# Side-chain substitutions in a minibinder against MazF

The target is MazF (transcriptional modulator of MazE/toxin) from Methylococcales.

Target sequence: MVELSVADIVFVSFPFSDLSHAKLRPALVLAYAQRNDWILCQITSNSYNDDKAIRIDEADYKNGGLNVVSFVRPGKLFTANIALINKNVATLTNASHEKVISAILQMLKNGQ

Starting binder sequence: SEEEEALDGIHYEIAREIFNKAKRMGLSPKTAIRITAGAVRAGKAILKNPRLSAKEKRRRLRAVQQRAYRKIREEAANQ

Predicted structure:
Amino acid sequence: MVELSVADIVFVSFPFSDLSHAKLRPALVLAYAQRNDWILCQITSNSYNDDKAIRIDEADYKNGGLNVVSFVRPGKLFTANIALINKNVATLTNASHEKVISAILQMLKNGQ
Amino acid sequence: SEEEEALDGIHYEIAREIFNKAKRMGLSPKTAIRITAGAVRAGKAILKNPRLSAKEKRRRLRAVQQRAYRKIREEAANQ
């Protein structure tokens, strides 16, 4: 049973046609939606030259961590059912979480 | 791409597995972080190498993991 809270970092399962691939990718928990669906934000180890990406490292966690300098990408929102969420591995500090939420809100308000 | 995302996932997976193994073997947090960081740097170099196929990148990432496990065992033997 996985318990989720806003600002948690989790690993999410993604199905691939080639089952020999790794299936787990990190994401930031943003909000509960409904029927055990959660709104998440993609985390990657590469910024992909995304000028809105927010770098996170050890200083940005109040608990746990990813062990890889990572980038939260505010424009990469997605929904996943809790059945696809495998592990809760970290929680952001309040300050780092607020920074990410502010970036997402600005994109939504401005359309860019 | 799906392949880039899968490789990114493997990179995170080995970083987590290496760190957890170092902790389970009783290594200090400082030593566990050091070994994990070395593996992460090696993995990043593999991912950035345009001459490697995705299949070869996966193989080399697993090799990085195995080398880190040997280092963990060596450190644990010195405690």

None of these binders was made or assayed, so every structure and binding effect here is a prediction.

## 1. E13L

What happens when Glu13, in the binder's first helix, becomes a hydrophobic leucine?

Prediction: E13L comes out behind the starting design. Glu13 has no steady contact with the target, and the leucine variant cannot be placed on MazF with confidence. The contacts do not explain the loss.

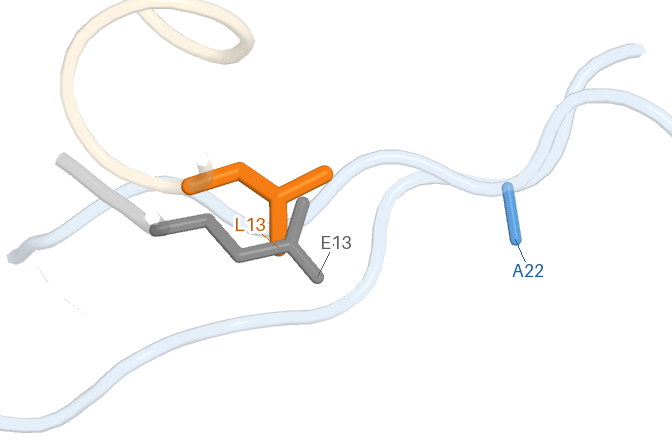
E13L beside target Ala22, with the old side chain in gray, the new one in orange and the target in blue. Here and below, any dashes link polar atoms that lie close in one sampled model; the discussion ignores those that don't recur across predictions.

## 2. R16L

Can leucine stand in for Arg16 in the binder's first helix?

Prediction: R16L lowers predicted affinity. Arg16 rests against target Phe11, Lys87 and Val89, though it brings a positive charge close to that of Lys87. Leucine removes the charge, yet no reliable binding position emerges. The reach of arginine may be worth more than the repulsion costs.

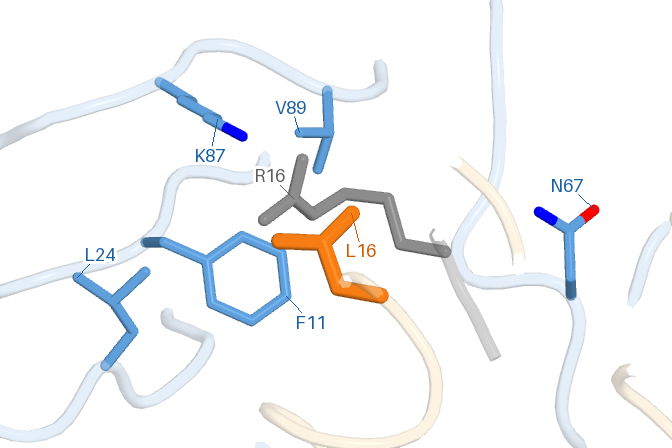
R16L with target Phe11, Leu24, Asn67, Lys87 and Val89.

## 3. E5H

How does histidine fare in place of Glu5, early in the binder's first helix?

Prediction: E5H is less likely to bind, by the model. Glu5 lies against target Arg25 and forms a salt bridge with it. Histidine is mostly neutral and probably cannot replace that pairing, and the variant's placement is uncertain.

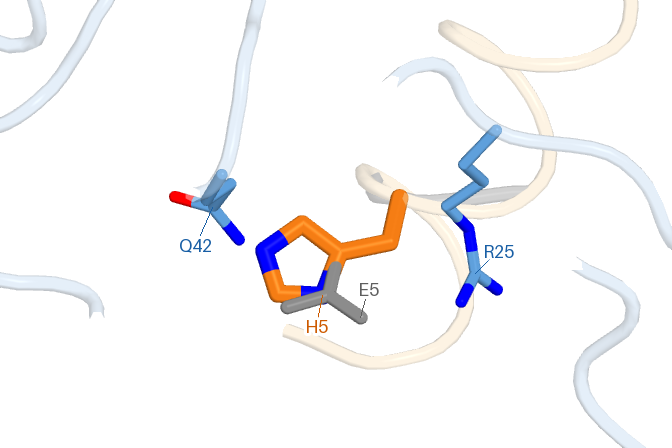
E5H overlaid on the earlier pose, with target Arg25 and Gln42.

## 4. E5M

Does a flexible methionine suit binder position 5?

Prediction: Predicted affinity decreases with E5M, and no dependable complex is found. Methionine is long enough to lie along target Arg25 as glutamate does, but has no charge, which suggests that length alone is insufficient here.

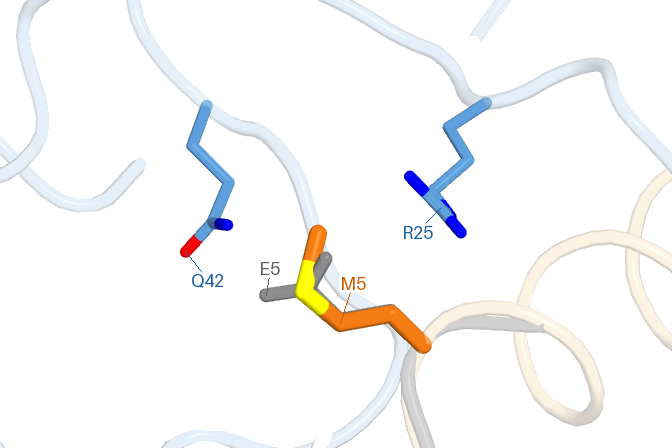
E5M overlaid on the earlier pose, with target Arg25 and Gln42.

## 5. T36H

What does histidine do in place of Thr36, on the binder's second helix?

Prediction: T36H falls behind the starting design. Thr36 only grazes Asn67 in a target loop, and with histidine the binding arrangement is unclear. The larger ring may be hard to accommodate beside that loop.

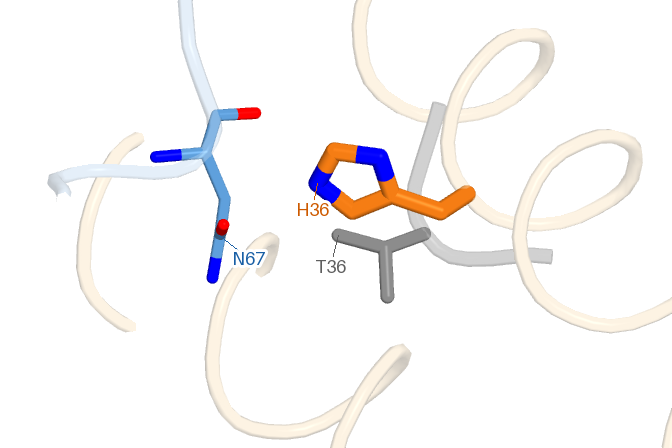
T36H beside target Asn67.

## 6. E5A

What if binder Glu5 is trimmed to alanine, a small residue that favors helices?

Prediction: Predicted affinity is lower for E5A, which has no convincing placement. A methyl group offers neither the reach nor the charge that glutamate presents to target Arg25, and any benefit to the helix apparently fails to compensate.

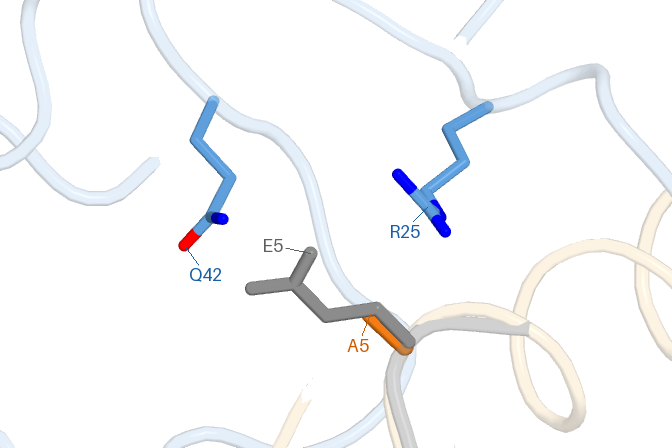
E5A overlaid on the earlier pose, with target Arg25 and Gln42.

## 7. E17D

Does it matter if Glu17, in the binder's first helix, is shortened but keeps its charge?

Prediction: By the model, E17D is less likely to bind. Glu17 has no lasting target contact, so the interface does not explain why the variant lacks a well-defined position. Aspartate's poorer fit to helices is one possible cause.

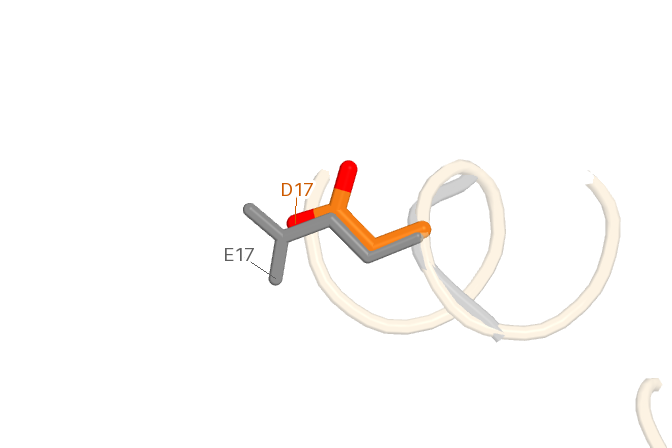
E17D overlaid on the earlier pose, with no target residue close enough to draw.

## 8. A15H

What comes of enlarging Ala15, in the binder's first helix, to histidine?

Prediction: A15H leaves predicted affinity about the same. Like alanine, histidine only brushes target Asn67 and Val68. Elsewhere, binder Glu2 gains a hydrogen bond to target Ser17 and binder His11 settles against target Val68, without a clear net benefit. The starting design remains the best design so far.

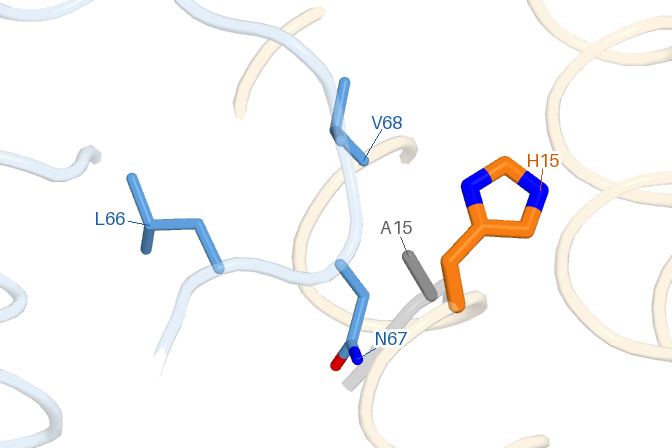
A15H with target Leu66, Asn67 and Val68.

## 9. E2L

How does the binder respond to leucine in place of Glu2, at the tip of its first helix?

Prediction: E2L comes out behind. Glu2 lightly touches the target loop of Pro15, Phe16 and Ser17, whereas the variant cannot be placed reliably. This end of the helix may prefer an acidic side chain, though such faint contacts are thin evidence.

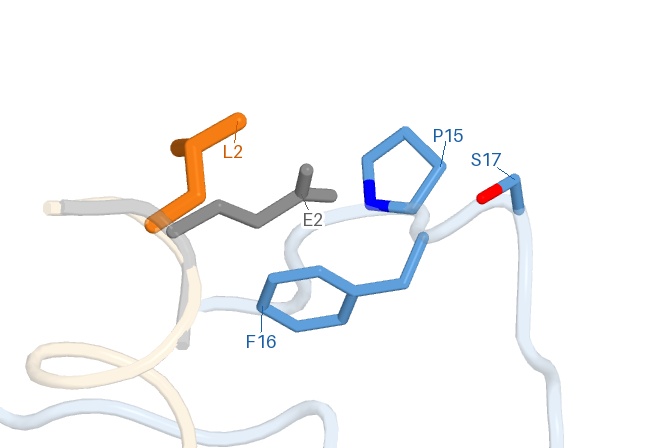
E2L overlaid on the earlier pose, with target Pro15, Phe16 and Ser17.

## 10. A6T

Can threonine take over from Ala6 in the binder's first helix?

Prediction: With A6T, predicted affinity decreases. Alanine's methyl group sits against target Phe16, and with threonine the complex becomes uncertain. The added branch may crowd the aromatic ring or weaken the helix.

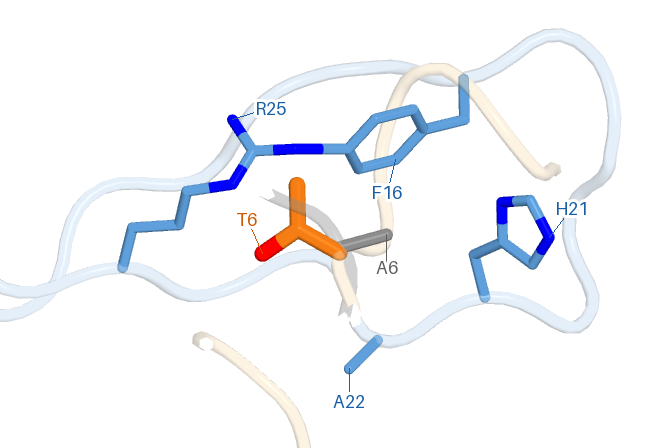
A6T overlaid on the earlier pose, with target Phe16, His21, Ala22 and Arg25.

## 11. E5R

What follows from reversing the charge at binder position 5?

Prediction: E5R is less likely to bind, by the model, and its position on the target is unresolved. Arginine would put a positive charge where glutamate pairs with target Arg25. Together with histidine, methionine and alanine, it points to the value of a negative charge here.

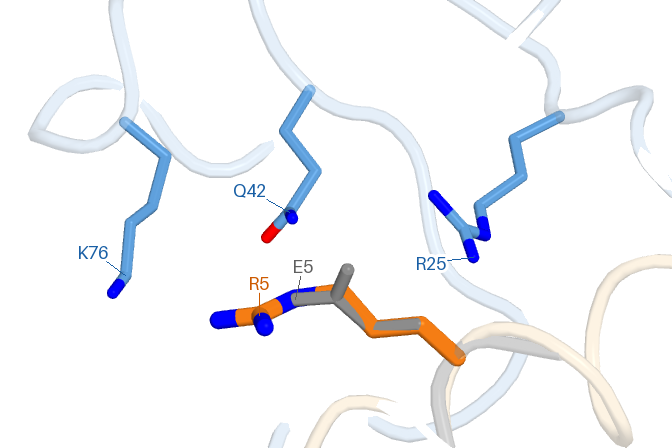
E5R overlaid on the earlier pose, with target Arg25, Gln42 and Lys76.

## 12. Y12D

Can aspartate serve in place of Tyr12, midway along the binder's first helix?

Prediction: Y12D has lower predicted affinity. Tyr12 nestles among target Phe11, Pro26, Thr44, Ser45, Leu66, Val68 and Ser70, with hydrogen bonds to Ser70 and to the backbone of Thr44 and Ser45. The variant has no trustworthy placement. Aspartate is probably too short for this pocket, and burying its charge would be costly.

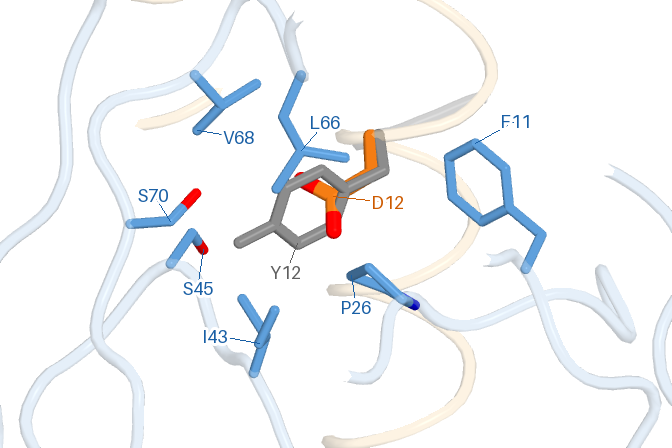
Y12D overlaid on the earlier pose, with target residues including Phe11, Pro26, Ser45 and Ser70.

## 13. A6V

How does a purely hydrophobic valine do at binder position 6?

Prediction: A6V comes out behind the starting design. Alanine's contact with target Phe16 gives way to a doubtful binding arrangement. Valine and threonine both branch next to the backbone, so their shared shape is a likelier problem than polarity.

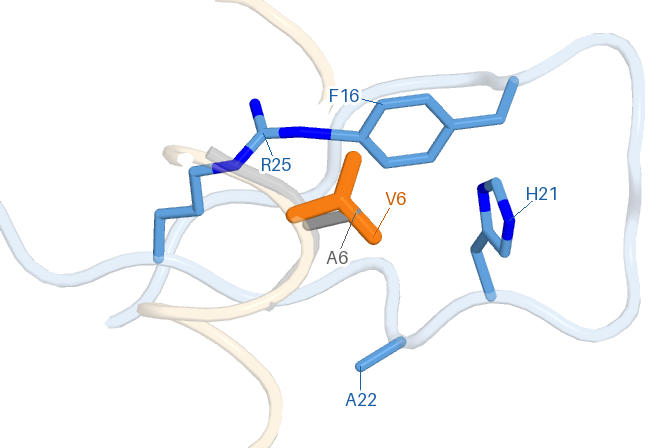
A6V overlaid on the earlier pose, with target Phe16, His21, Ala22 and Arg25.

## 14. I10L

What happens when Ile10, in the binder's first helix, becomes its isomer leucine?

Prediction: Predicted affinity increases with I10L. Neither side chain holds a steady target contact, but binder Glu13 gains a hydrogen bond to the backbone of target Leu24. The effect seems indirect, perhaps because leucine suits a helix better and helps it sit against the target. I10L is carried forward in the best design so far.

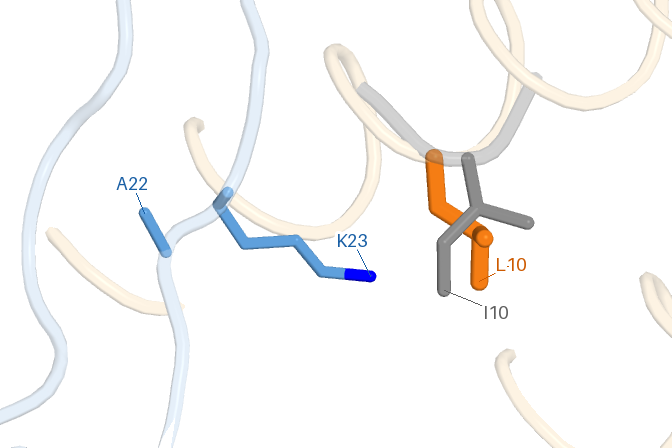
I10L with target Ala22 and Lys23.

## 15. R16L

With I10L in place, how does leucine fare at binder position 16?

Prediction: R16L comes out far behind the best design so far. Here Arg16 leans on target Phe11 and is still near the like charge of target Lys87. The leucine variant again lacks a credible placement, which supports the idea that a long side chain suits these target strands.

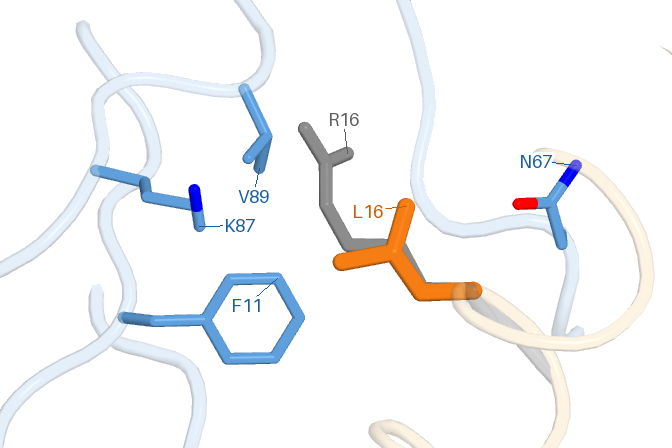
R16L overlaid on the earlier pose, with target Phe11, Asn67, Lys87 and Val89.

## 16. I33K

What does a positively charged lysine do in place of Ile33, on the binder's second helix?

Prediction: Predicted affinity is far higher with I33K. Ile33 has no steady partner on the target, whereas Lys33 forms a salt bridge with target Glu58. Binder His11 also comes to rest on target Val68. Lysine's length and charge probably give the second helix an anchor of its own. The best design so far now carries I10L+I33K.

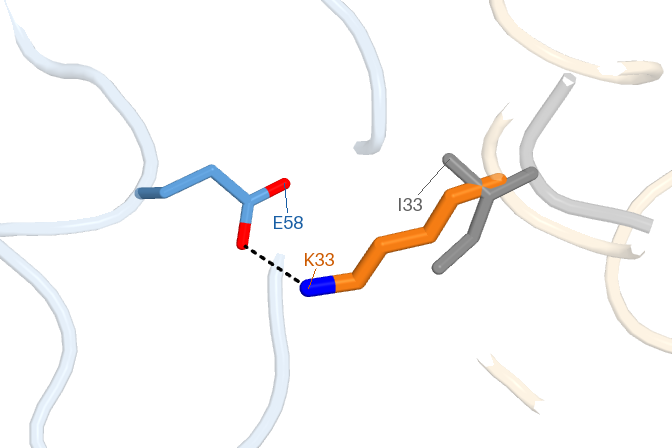
I33K with target Glu58.

## 17. Y12D

How does aspartate at binder position 12 affect the I10L+I33K design?

Prediction: By the model, Y12D is far less likely to bind. Tyr12 fills the same pocket as before, with its hydrogen bonds to target Thr44, Ser45 and Ser70, and without it no reliable complex emerges. Lysine at binder position 33 apparently cannot make up for the missing ring and hydroxyl.

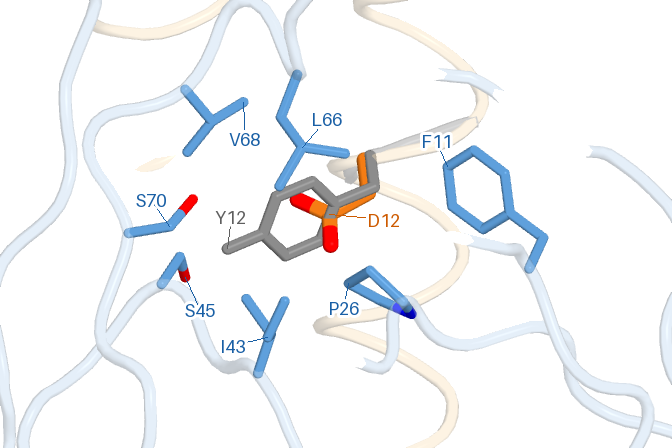
Y12D overlaid on the earlier pose, with target residues including Phe11, Ser45, Val68 and Ser70.

## 18. E13L

What does leucine at binder position 13 do alongside I10L+I33K?

Prediction: E13L comes out ahead. In this background Glu13 lies against target Leu24, and Leu13 keeps that contact while adding target Phe11, a hydrophobic pair that plausibly suits leucine. Elsewhere, the salt bridge to target Arg25 passes from binder Glu5 to Asp8, and the charge of binder Arg16 is no longer close to that of target Lys87.

The same substitution falls behind in the starting design, where position 13 has no steady contact. The intervening substitutions may bring it within reach of the target, though neither is tested alone with E13L. The best design so far becomes I10L+E13L+I33K.

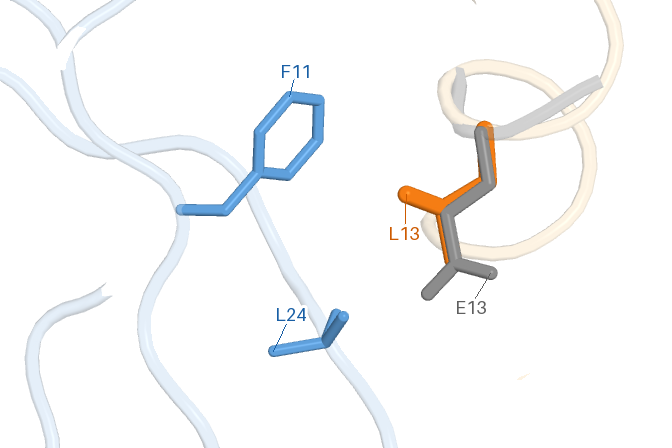
E13L with target Phe11 and Leu24.

## 19. E2H

Can histidine replace binder Glu2 in the I10L+E13L+I33K design?

Prediction: E2H lowers predicted affinity. Glu2 now rests on target Phe16 and Ser17 and forms hydrogen bonds to both the side chain and backbone of Ser17, while His2 keeps no steady contact. Target Arg25 also trades its salt bridge with binder Asp8 for one with binder Glu5, and loses its hydrogen bond with the Glu5 backbone. Releasing the helix tip from the target loop probably contributes to the loss, and the substitution is not kept.

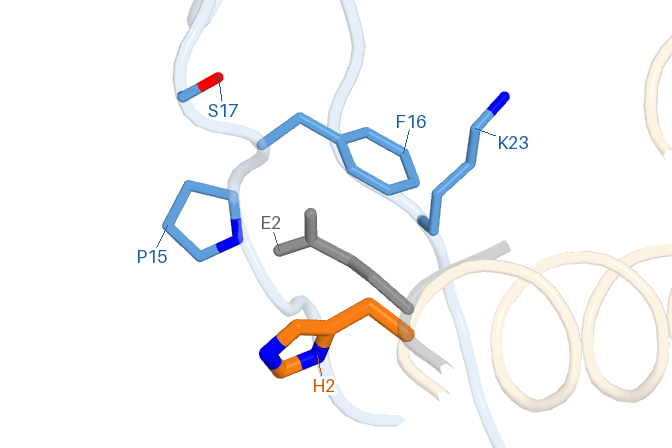
E2H with target Pro15, Phe16, Ser17 and Lys23.

## What this target wants from a binder

The best design overall is I10L+E13L+I33K, with a confidently modelled interface and far higher predicted affinity than the start.

Its sequence: SEEEEALDGLHYLIAREIFNKAKRMGLSPKTAKRITAGAVRAGKAILKNPRLSAKEKRRRLRAVQQRAYRKIREEAANQ

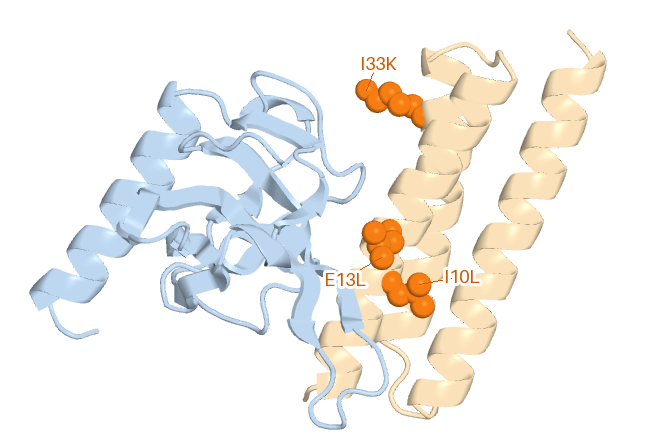
The whole complex, with the target in pale blue, the binder in pale orange and the I10L+E13L+I33K side chains as orange spheres.

The predictions favor an interface carried by the binder's first helix and centered on Tyr12, whose ring and hydroxyl suit a largely hydrophobic pocket with hydrogen-bond partners. Beside it they favor binder Leu13 against target Phe11 and Leu24, a benefit seen only with binder Leu10 and Lys33 present, and the long binder Arg16 against target Lys87 and Val89. Leu10 appears to help indirectly.

Near the start of that helix, the predictions favor acidic side chains: binder Glu2 at target Ser17, and binder Glu5 at target Arg25, which also pairs with binder Asp8. Binder position 6 does best as a small alanine against target Phe16. On the second helix, the model prefers a positive Lys33 facing target Glu58. Binder His11, Phe19, Thr36 and Val40 cover target Asn67 and Val68, although positions 8, 11, 19 and 40 are never varied, so their preferences remain open.

By the model, the changes to avoid in the binder are aspartate at 12 or 17, leucine at 16, neutral or positive residues at 5, threonine or valine at 6, leucine or histidine at 2, and histidine at 36.